Mutating a minibinder against a Rhodocytophaga TolC family protein

Target, a TolC family protein from Rhodocytophaga (possibly one domain of it): MPPSLKSFINSCLFLCLFIVQACTSDVEETQVLEAAQAYARQNSDIAVNIQAESILEDYARVKVTPKNPGEADEALMYLKKVKGRWEGISLGTGFSPEDYEKLGIPEKIR

Starting binder: MLEVEIEFDDGSSVLIRVKKLEDRYNVLIKLTNPEGRIKGFRSYTPEEDEPLGLPVSAFEDEDELREYAESLREYI

In silico complex, binder last:
């Protein structure tokens, strides 16, 4: 026998809430990775892979790995969300404590 | 755009590129060994920062950028 109309509607609403939550998480990570790809293209001539490592409030850290390991070492990129848009703020190797302070990077994602 | 590139005796090099955007600078620093491998890299687009200890005035002064680039040789 089919479920009652009330039971069906409640079940659909519950599923929609879970779907929205999952899409929101995937959307933000996707936005971070898209911004990271754009920043890497603007600042590097080599082909790279980009992996999201942390997203904390308005900051993110991604790992940038050369597709050809002989070209460079792995690097980190930090991004900041400004007016609802993610943008890269630094890409590099060997960040110092002073670098983190000047960039405003939260300690949890250093 | 201001760009400084120094090639040292052993074939290693330091590149510094400063590009003025509408409301900020884009700064790129690249350290390359004699074989062409990138050994150090940093890019950033601060509005008000002095990353790496450089004053904002250095971003417009080729002689200051060249001195800084020479100081980076030890990191290659």
């Amino acid at each position: 026998m089919p479920p009652s109309l009330k039971s069906f509607i409640n079940s659909c609403l519950f599923l929609c809430l879970f779907i929205v939550q999952a899409c929101t998480s995937d959307v933000e990570e996707t936005q971070v990775l898209e911004a990271a790809q754009a920043y890497a293209r603007q600042n590097s001539d080599i082909a790279v892979n980009i992996q999201a490592e942390s997203i904390l409030e308005d900051y993110a850290r991604v790992k940038v790995t050369p597709k050809n390991p002989g070209e460079a070492d792995e690097a980190l990129m930090y991004l900041k969300k400004v007016k609802g848009r993610w943008e890269g703020i630094s890409l590099g190797t060997g960040f110092s404590p002073e670098d983190y302070e000047k960039l405003g990077i939260p300690e949890k994602i250093r | 755009m201001l760009e400084v590139e120094i090639e040292f005796d052993d074939g290693s090099s330091v590149l510094i590129r400063v590009k003025k955007l509408e409301d900020r600078y884009n700064v790129l620093i690249k350290l390359t060994n004699p074989e062409g491998r990138i050994k150090g890299f940093r890019s950033y687009t601060p509005e008000e920062d002095e990353p790496l200890g450089l004053p904002v005035s250095a971003f417009e002064d080729e002689d200051e950028l060249r001195e800084y680039a020479e100081s980076l040789r030890e990191y290659i």

All structures and effects described here are predictions from a structural model, plausible but not verified by experiment.

1. What happens on mutating the starting binder's leucine 28 to isoleucine, phenylalanine 41 to tyrosine and threonine 45 to isoleucine? Prediction: the variant is superior by the score and becomes the reference. Ile28 rests more fully against target Asn43. Tyr41 keeps its contacts with target Leu91 and Thr93, and its added hydroxyl allows a hydrogen bond to the target's Asn43 backbone. Ile45 loses a backbone bond to target Ile89. Binder Lys30 gains a salt bridge to target Asp45, while binder Arg24 loses one to target Glu87. No single mutation can take the credit.

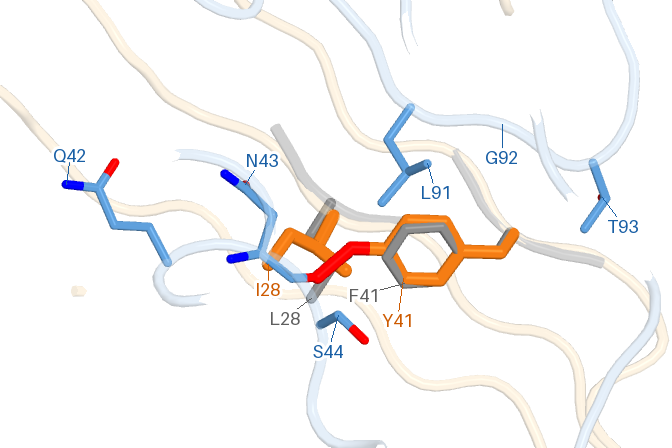
Phenylalanine 41 to tyrosine and leucine 28 to isoleucine near target Asn43, Leu91 and Thr93, with old side chains gray, new ones orange and target residues blue. Throughout, dashed lines are the polar contacts of just the one model drawn; some don't hold up in repeat predictions, and the text doesn't count them.

2. What does glutamate 50 to valine do? Prediction: it is neutral, and the reference stands. Either side chain only grazes target Lys102 from this binder loop, so removing the negative charge probably sacrifices little.

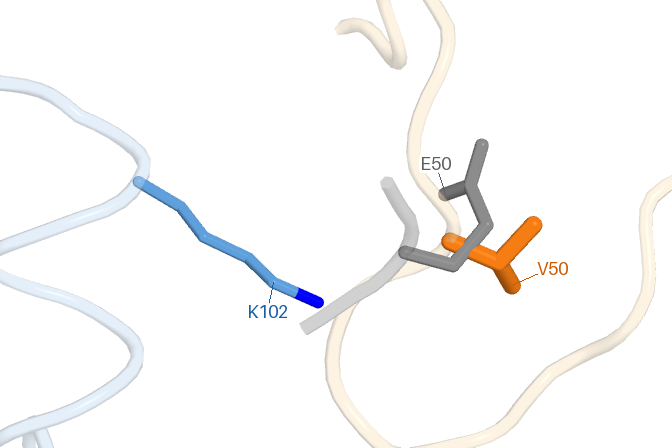
Glutamate 50 to valine beside target Lys102.

3. How do arginine 37 to methionine, isoleucine 38 to threonine and tyrosine 41 to tryptophan fare? Prediction: together they are strongly deleterious. The model cannot place this variant reliably, so its contacts are unknown. In the reference, Arg37 bonds to the target's loop backbone and Asp73, Ile38 lies against target Ile46 and Ala72, and Tyr41 covers target Leu91. Lost polar bonds, poorer packing or tryptophan's bulk could each contribute.

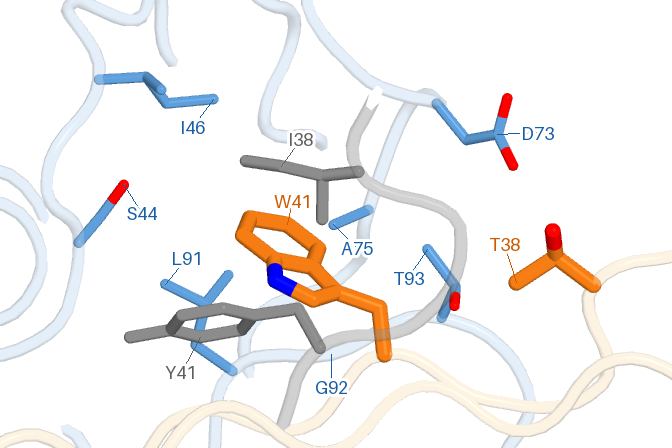
Tyrosine 41 to tryptophan and isoleucine 38 to threonine near target Ile46, Asp73 and Leu91.

4. What about tyrosine 41 to leucine, arginine 42 to valine, tyrosine 44 to phenylalanine and proline 51 to serine? Prediction: the variant is expected to bind much worse, and no dependable complex emerges. Leucine cannot make the tyrosine's side-chain hydrogen bond, and valine cannot replace the salt bridge from Arg42 to target Asp99. These are plausible causes, though the other two mutations may share the blame.

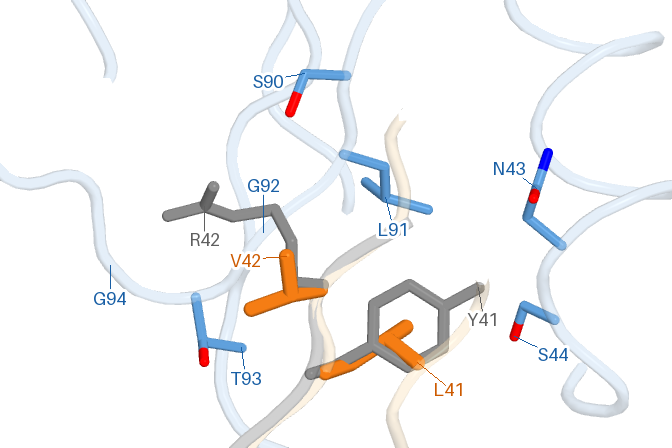
Tyrosine 41 to leucine and arginine 42 to valine near target Asn43, Leu91 and Gly94.

5. What follows from asparagine 26 to arginine, tyrosine 41 to threonine and proline 51 to serine? Prediction: the set is expected to hurt badly. Arg26 trades a hydrogen bond to target Asn43 for one to target Gln42. Thr41 retains the backbone bonds to target Thr93 but no longer reaches target Asn43 or Leu91, and Ser51 loosens the contact with target Lys102. Backbone pairing alone seems insufficient.

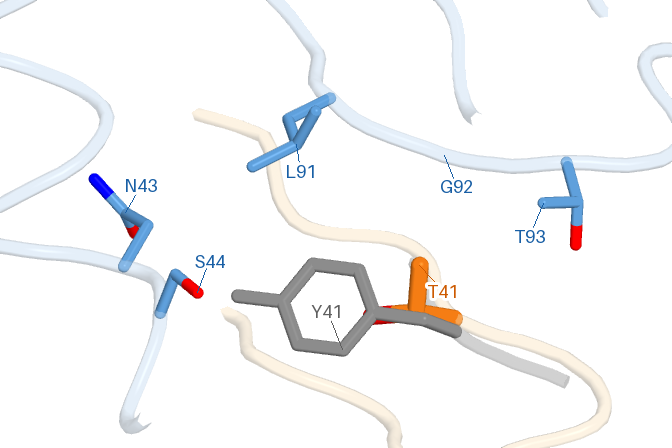
Tyrosine 41 to threonine near target Asn43, Leu91, Gly92 and Thr93.

6. What is the effect of lysine 30 to methionine, glycine 36 to lysine and glutamate 50 to arginine? Prediction: the variant is far inferior by the score, with its position on the target uncertain. Uncharged methionine cannot keep the salt bridge to target Asp45. Replacing Gly36 might also strain the binder's loop, and Arg50 might repel target Lys102.

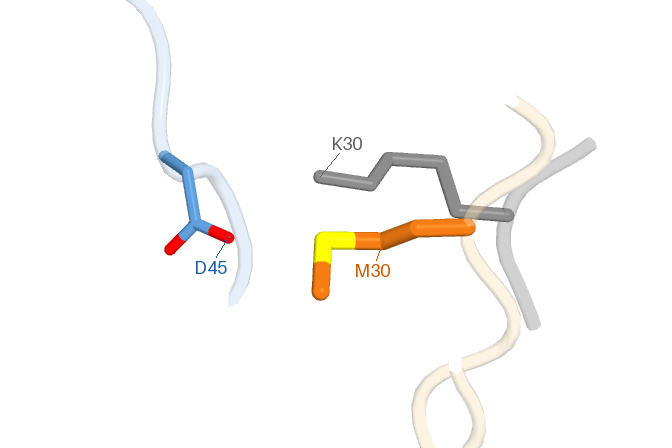
Lysine 30 to methionine near target Asp45, with the variant laid onto the reference's pose.

7. How does the binder respond to arginine 42 to lysine and proline 46 to valine? Prediction: the pair is beneficial and gives the new reference. Lys42 preserves the salt bridge to target Asp99 and the contact with target Phe95. Neither residue at position 46 steadily touches the target, but neighboring Ile45 now meets target Tyr39 and regains its backbone bond to target Ile89. Binder Arg24 also recovers its salt bridge. Removing proline may let the strand pair better, although that mutation is not tested alone.

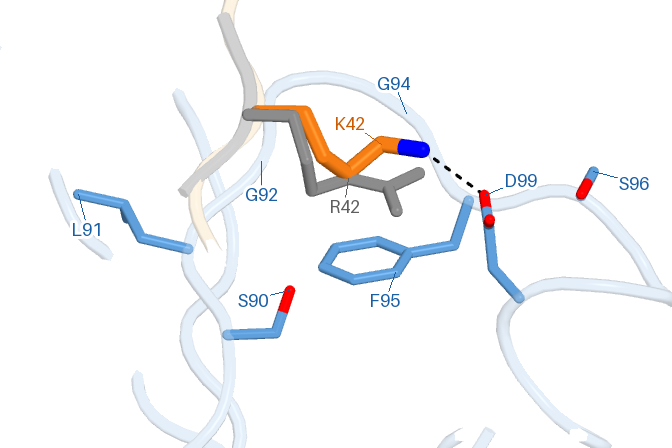
Arginine 42 to lysine near target Gly94, Phe95 and Asp99.

8. What does glutamate 50 to valine do in this reference? Prediction: the variant binds better in the model and is carried forward. Glu50 has no steady target contact here, and Val50 only brushes target Lys102, which hardly explains the gain. Since the same mutation is neutral in variant 2, its effect appears to depend on the surrounding sequence.

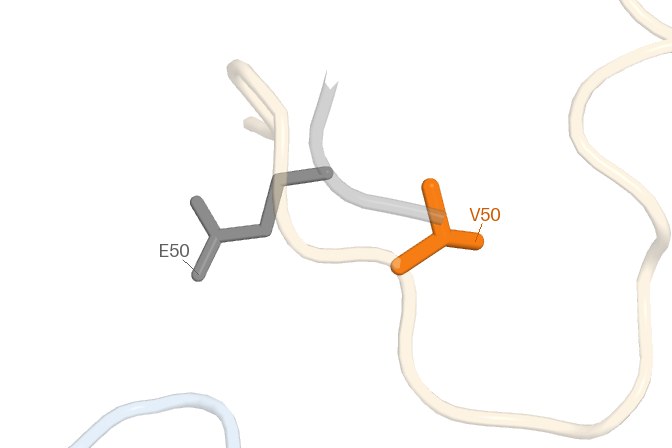
Glutamate 50 to valine, with the old binder laid onto the new pose and no target residue close enough to draw.

9. What comes of arginine 37 to tyrosine, serine 43 to leucine and proline 51 to leucine? Prediction: much weaker binding is expected. Tyr37 replaces the salt bridge to target Asp73 with a hydrogen bond. Leu43 adds packing but loses serine's hydrogen bonds to target Tyr39, and Leu51 falls away from target Lys102. This variant alone cannot separate the three effects.

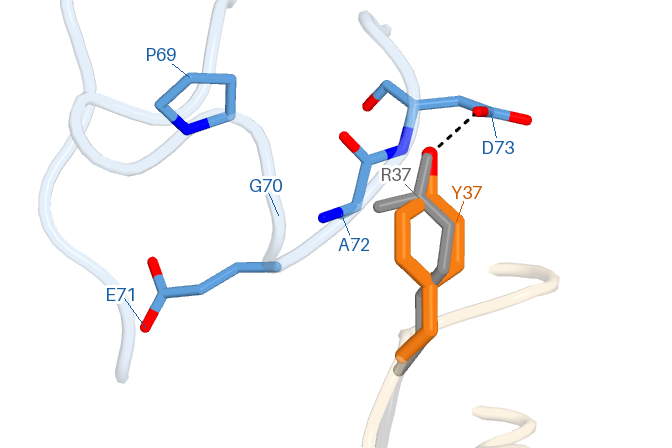
Arginine 37 to tyrosine beside target Gly70, Glu71, Ala72 and Asp73.

10. How do serine 43 to alanine, tyrosine 44 to phenylalanine and leucine 52 to phenylalanine compare with the reference? Prediction: they are markedly deleterious as a group. Two hydroxyls disappear: Ala43 loses the bonds to target Tyr39, and Phe44 loses the bond to target Asp99, along with packing on target Leu103. Phe52 now leans on target Asp99, probably a poor substitute for a polar partner. Binder Lys30 also loses its salt bridge.

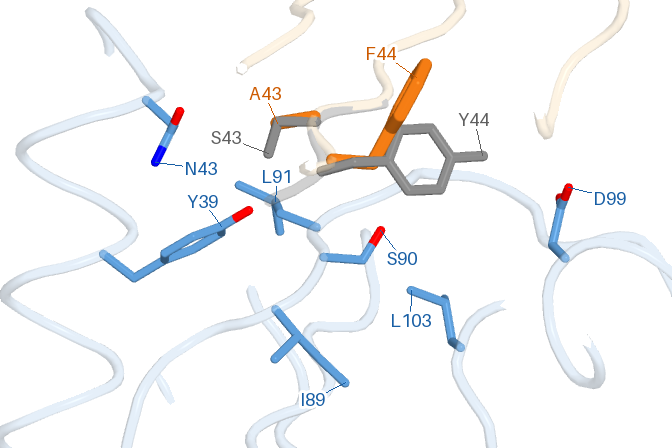
Serine 43 to alanine and tyrosine 44 to phenylalanine near target Tyr39, Asp99 and Leu103.

11. What about arginine 24 to tyrosine, isoleucine 38 to valine and serine 43 to alanine? Prediction: by the score, this variant is far inferior. Tyr24 gives up the salt bridge to target Glu87, the shorter Val38 misses target Ile46, and Ala43 again lacks the bonds to target Tyr39. Binder Lys30 parts from target Asp45 too, so the damage may be cumulative.

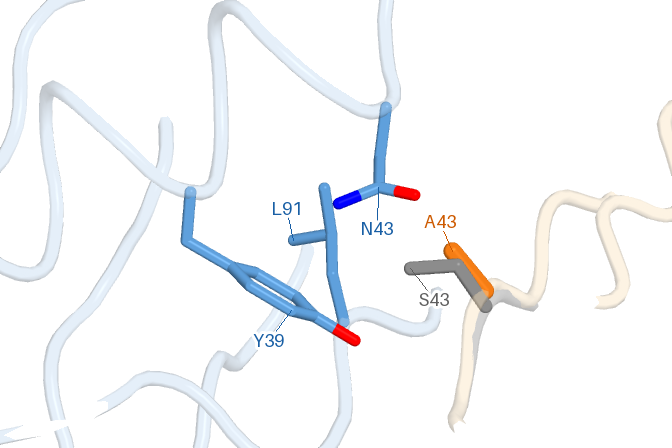
Serine 43 to alanine near target Tyr39, Asn43 and Leu91.

12. What does asparagine 26 to glycine do by itself? Prediction: it is expected to hurt. The hydrogen bond to target Asn43 vanishes with the side chain. That bond probably contributes, though flexible glycine may also unsettle the binder's strand.

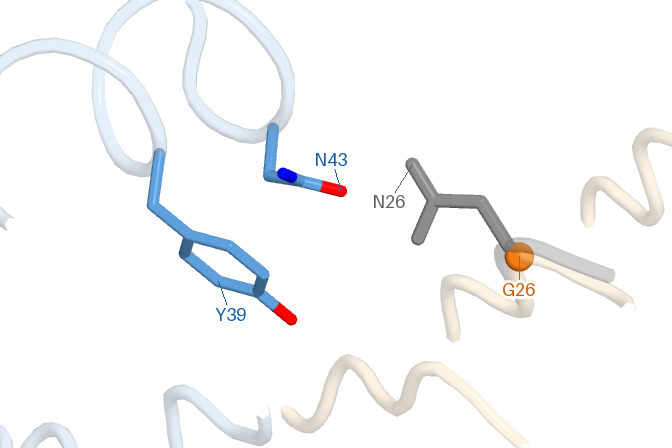
Asparagine 26 to glycine near target Tyr39 and Asn43.

13. Does leucine 52 to glutamine matter? Prediction: binding is expected to stay about the same, and the mutation is not kept. Leucine skims target Glu98 and Asp99, and glutamine skims target Ser96 and Asp99. Such light contact apparently tolerates either chemistry.

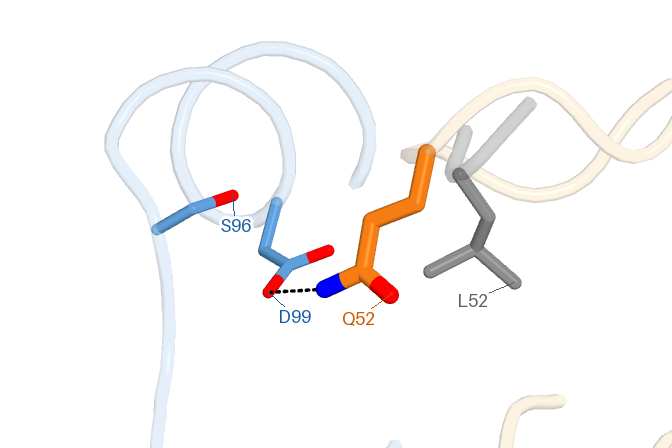
Leucine 52 to glutamine near target Ser96 and Asp99.

14. What results from arginine 24 to methionine, isoleucine 38 to phenylalanine and tyrosine 44 to methionine? Prediction: the combination is severely deleterious, leaving no trustworthy binding arrangement. The methionines cannot reproduce the salt bridge to target Glu87 or the hydroxyl bond to target Asp99. Phenylalanine may also be too large for the space beside target Ile46 and Ala72.

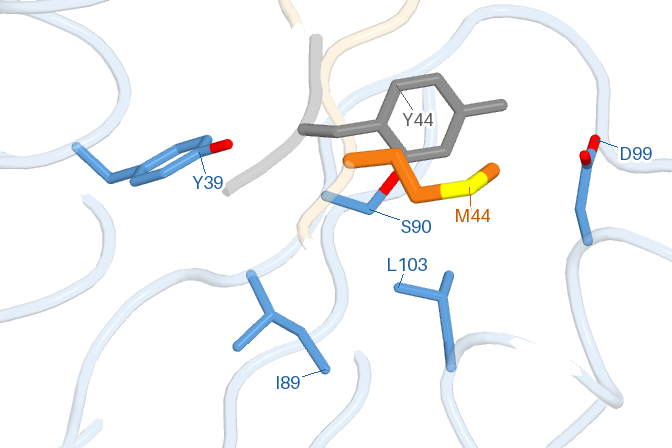
Tyrosine 44 to methionine near target Tyr39, Asp99 and Leu103.

15. How does arginine 37 to leucine fare alone? Prediction: it is expected to hurt greatly. Leucine lies against target Glu71 and Ala72 but loses the hydrogen bonds to the backbone of target Pro69, Gly70 and Ala72, and the salt bridge to target Asp73. This oxygen-rich patch likely needs a hydrogen-bond donor.

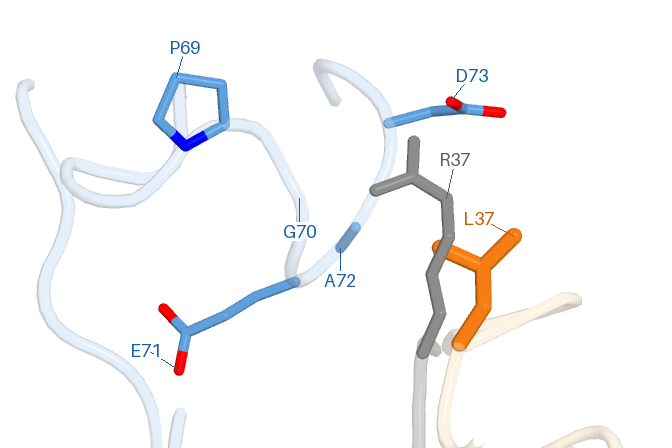
Arginine 37 to leucine beside the target stretch from Pro69 to Asp73.

16. What happens with lysine 19 to threonine, lysine 30 to glutamate and serine 43 to phenylalanine? Prediction: the variant is expected to bind far worse. Thr19 no longer reaches the backbone of target Gln42, and Glu30 loses the salt bridge to target Asp45, which it may repel. Phe43 adds packing but drops the bonds to target Tyr39. Its bulk may also explain why binder Tyr41 and Ile45 each lose a hydrogen bond.

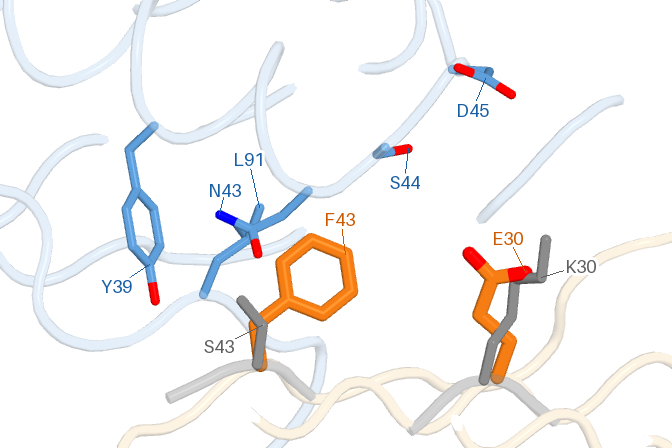
Serine 43 to phenylalanine and lysine 30 to glutamate near target Tyr39, Asn43 and Asp45.

17. What does arginine 37 to tyrosine do on its own? Prediction: it is neutral, so arginine stays. Tyrosine lies along target Gly70 to Asp73, hydrogen bonding to the backbone and to the Asp73 side chain. Compared with leucine, this suggests that hydrogen bonding matters more here than charge. It also points to Leu43 or Leu51 as the likelier problem in variant 9.

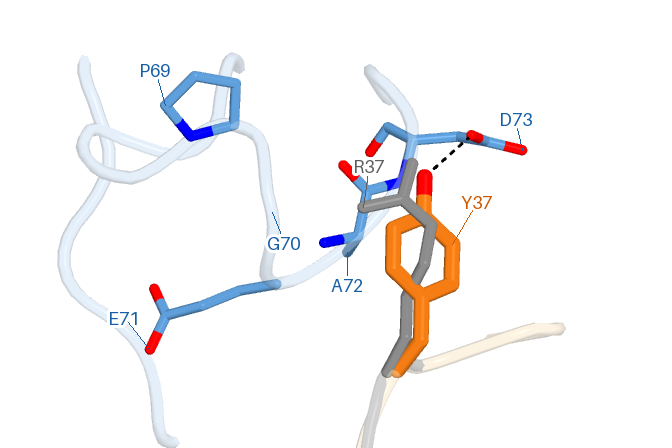
Arginine 37 to tyrosine beside the target stretch from Pro69 to Asp73.

18. What follows from leucine 15 to phenylalanine, leucine 54 to isoleucine, glutamate 60 to aspartate and tyrosine 68 to phenylalanine? Prediction: the set is expected to help, and it becomes the reference. None of these positions steadily touches the target, before or after. However, binder Pro51 gains a backbone hydrogen bond to target Lys102, and binder Leu52 settles against target Lys102 and Leu103, while binder Lys42 loses contact with target Gly94 and Phe95. Repacking within the binder may reposition its loop.

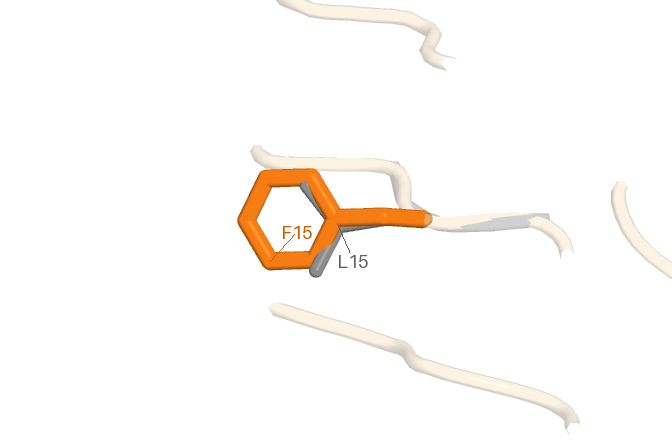
Leucine 15 to phenylalanine, with no target residue close enough to draw.

Variant 18 is the best overall and is predicted to bind far better than the starting binder. It carries the mutations of variants 1, 7, 8 and 18.

Final binder: MLEVEIEFDDGSSVFIRVKKLEDRYNVIIKLTNPEGRIKGYKSYIVEEDVPLGIPVSAFDDEDELREFAESLREYI

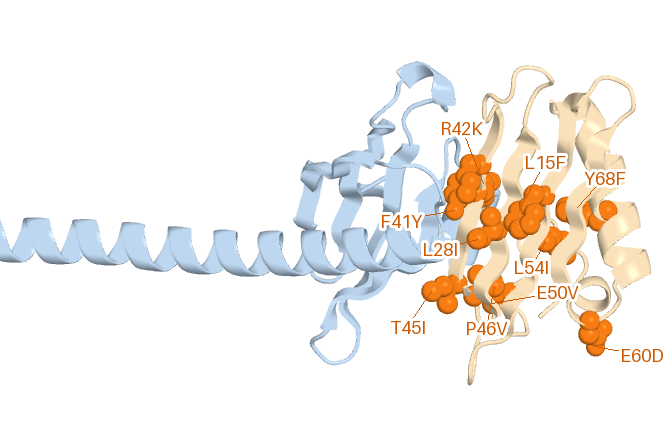
The whole final complex, with the target pale blue, the binder pale orange and side chains that differ from the start as orange spheres.

The predictions favor a binder strand, residues 41 to 45, that pairs its backbone with target Ile89, Leu91 and Thr93. Along it, they favor tyrosine at 41 for target Leu91 and Asn43, a positive charge at 42 for target Asp99, a small hydroxyl side chain at 43 for target Tyr39, and tyrosine at 44. Around it, they favor binder Ile38 against target Ile46 and Ala72, binder Arg24 and Lys30 opposite target Glu87 and Asp45, and the binder loop at 50 to 52 against target Lys102 and Leu103. These preferences rest mostly on combined mutations.

Single mutations give firmer support for asparagine at binder position 26, facing target Asn43, and for a long hydrogen-bond donor, arginine or tyrosine, at 37, facing target Asp73. The predictions argue against glycine at 26, leucine at 37 and, more broadly, trading polar bonds for hydrophobic contact alone.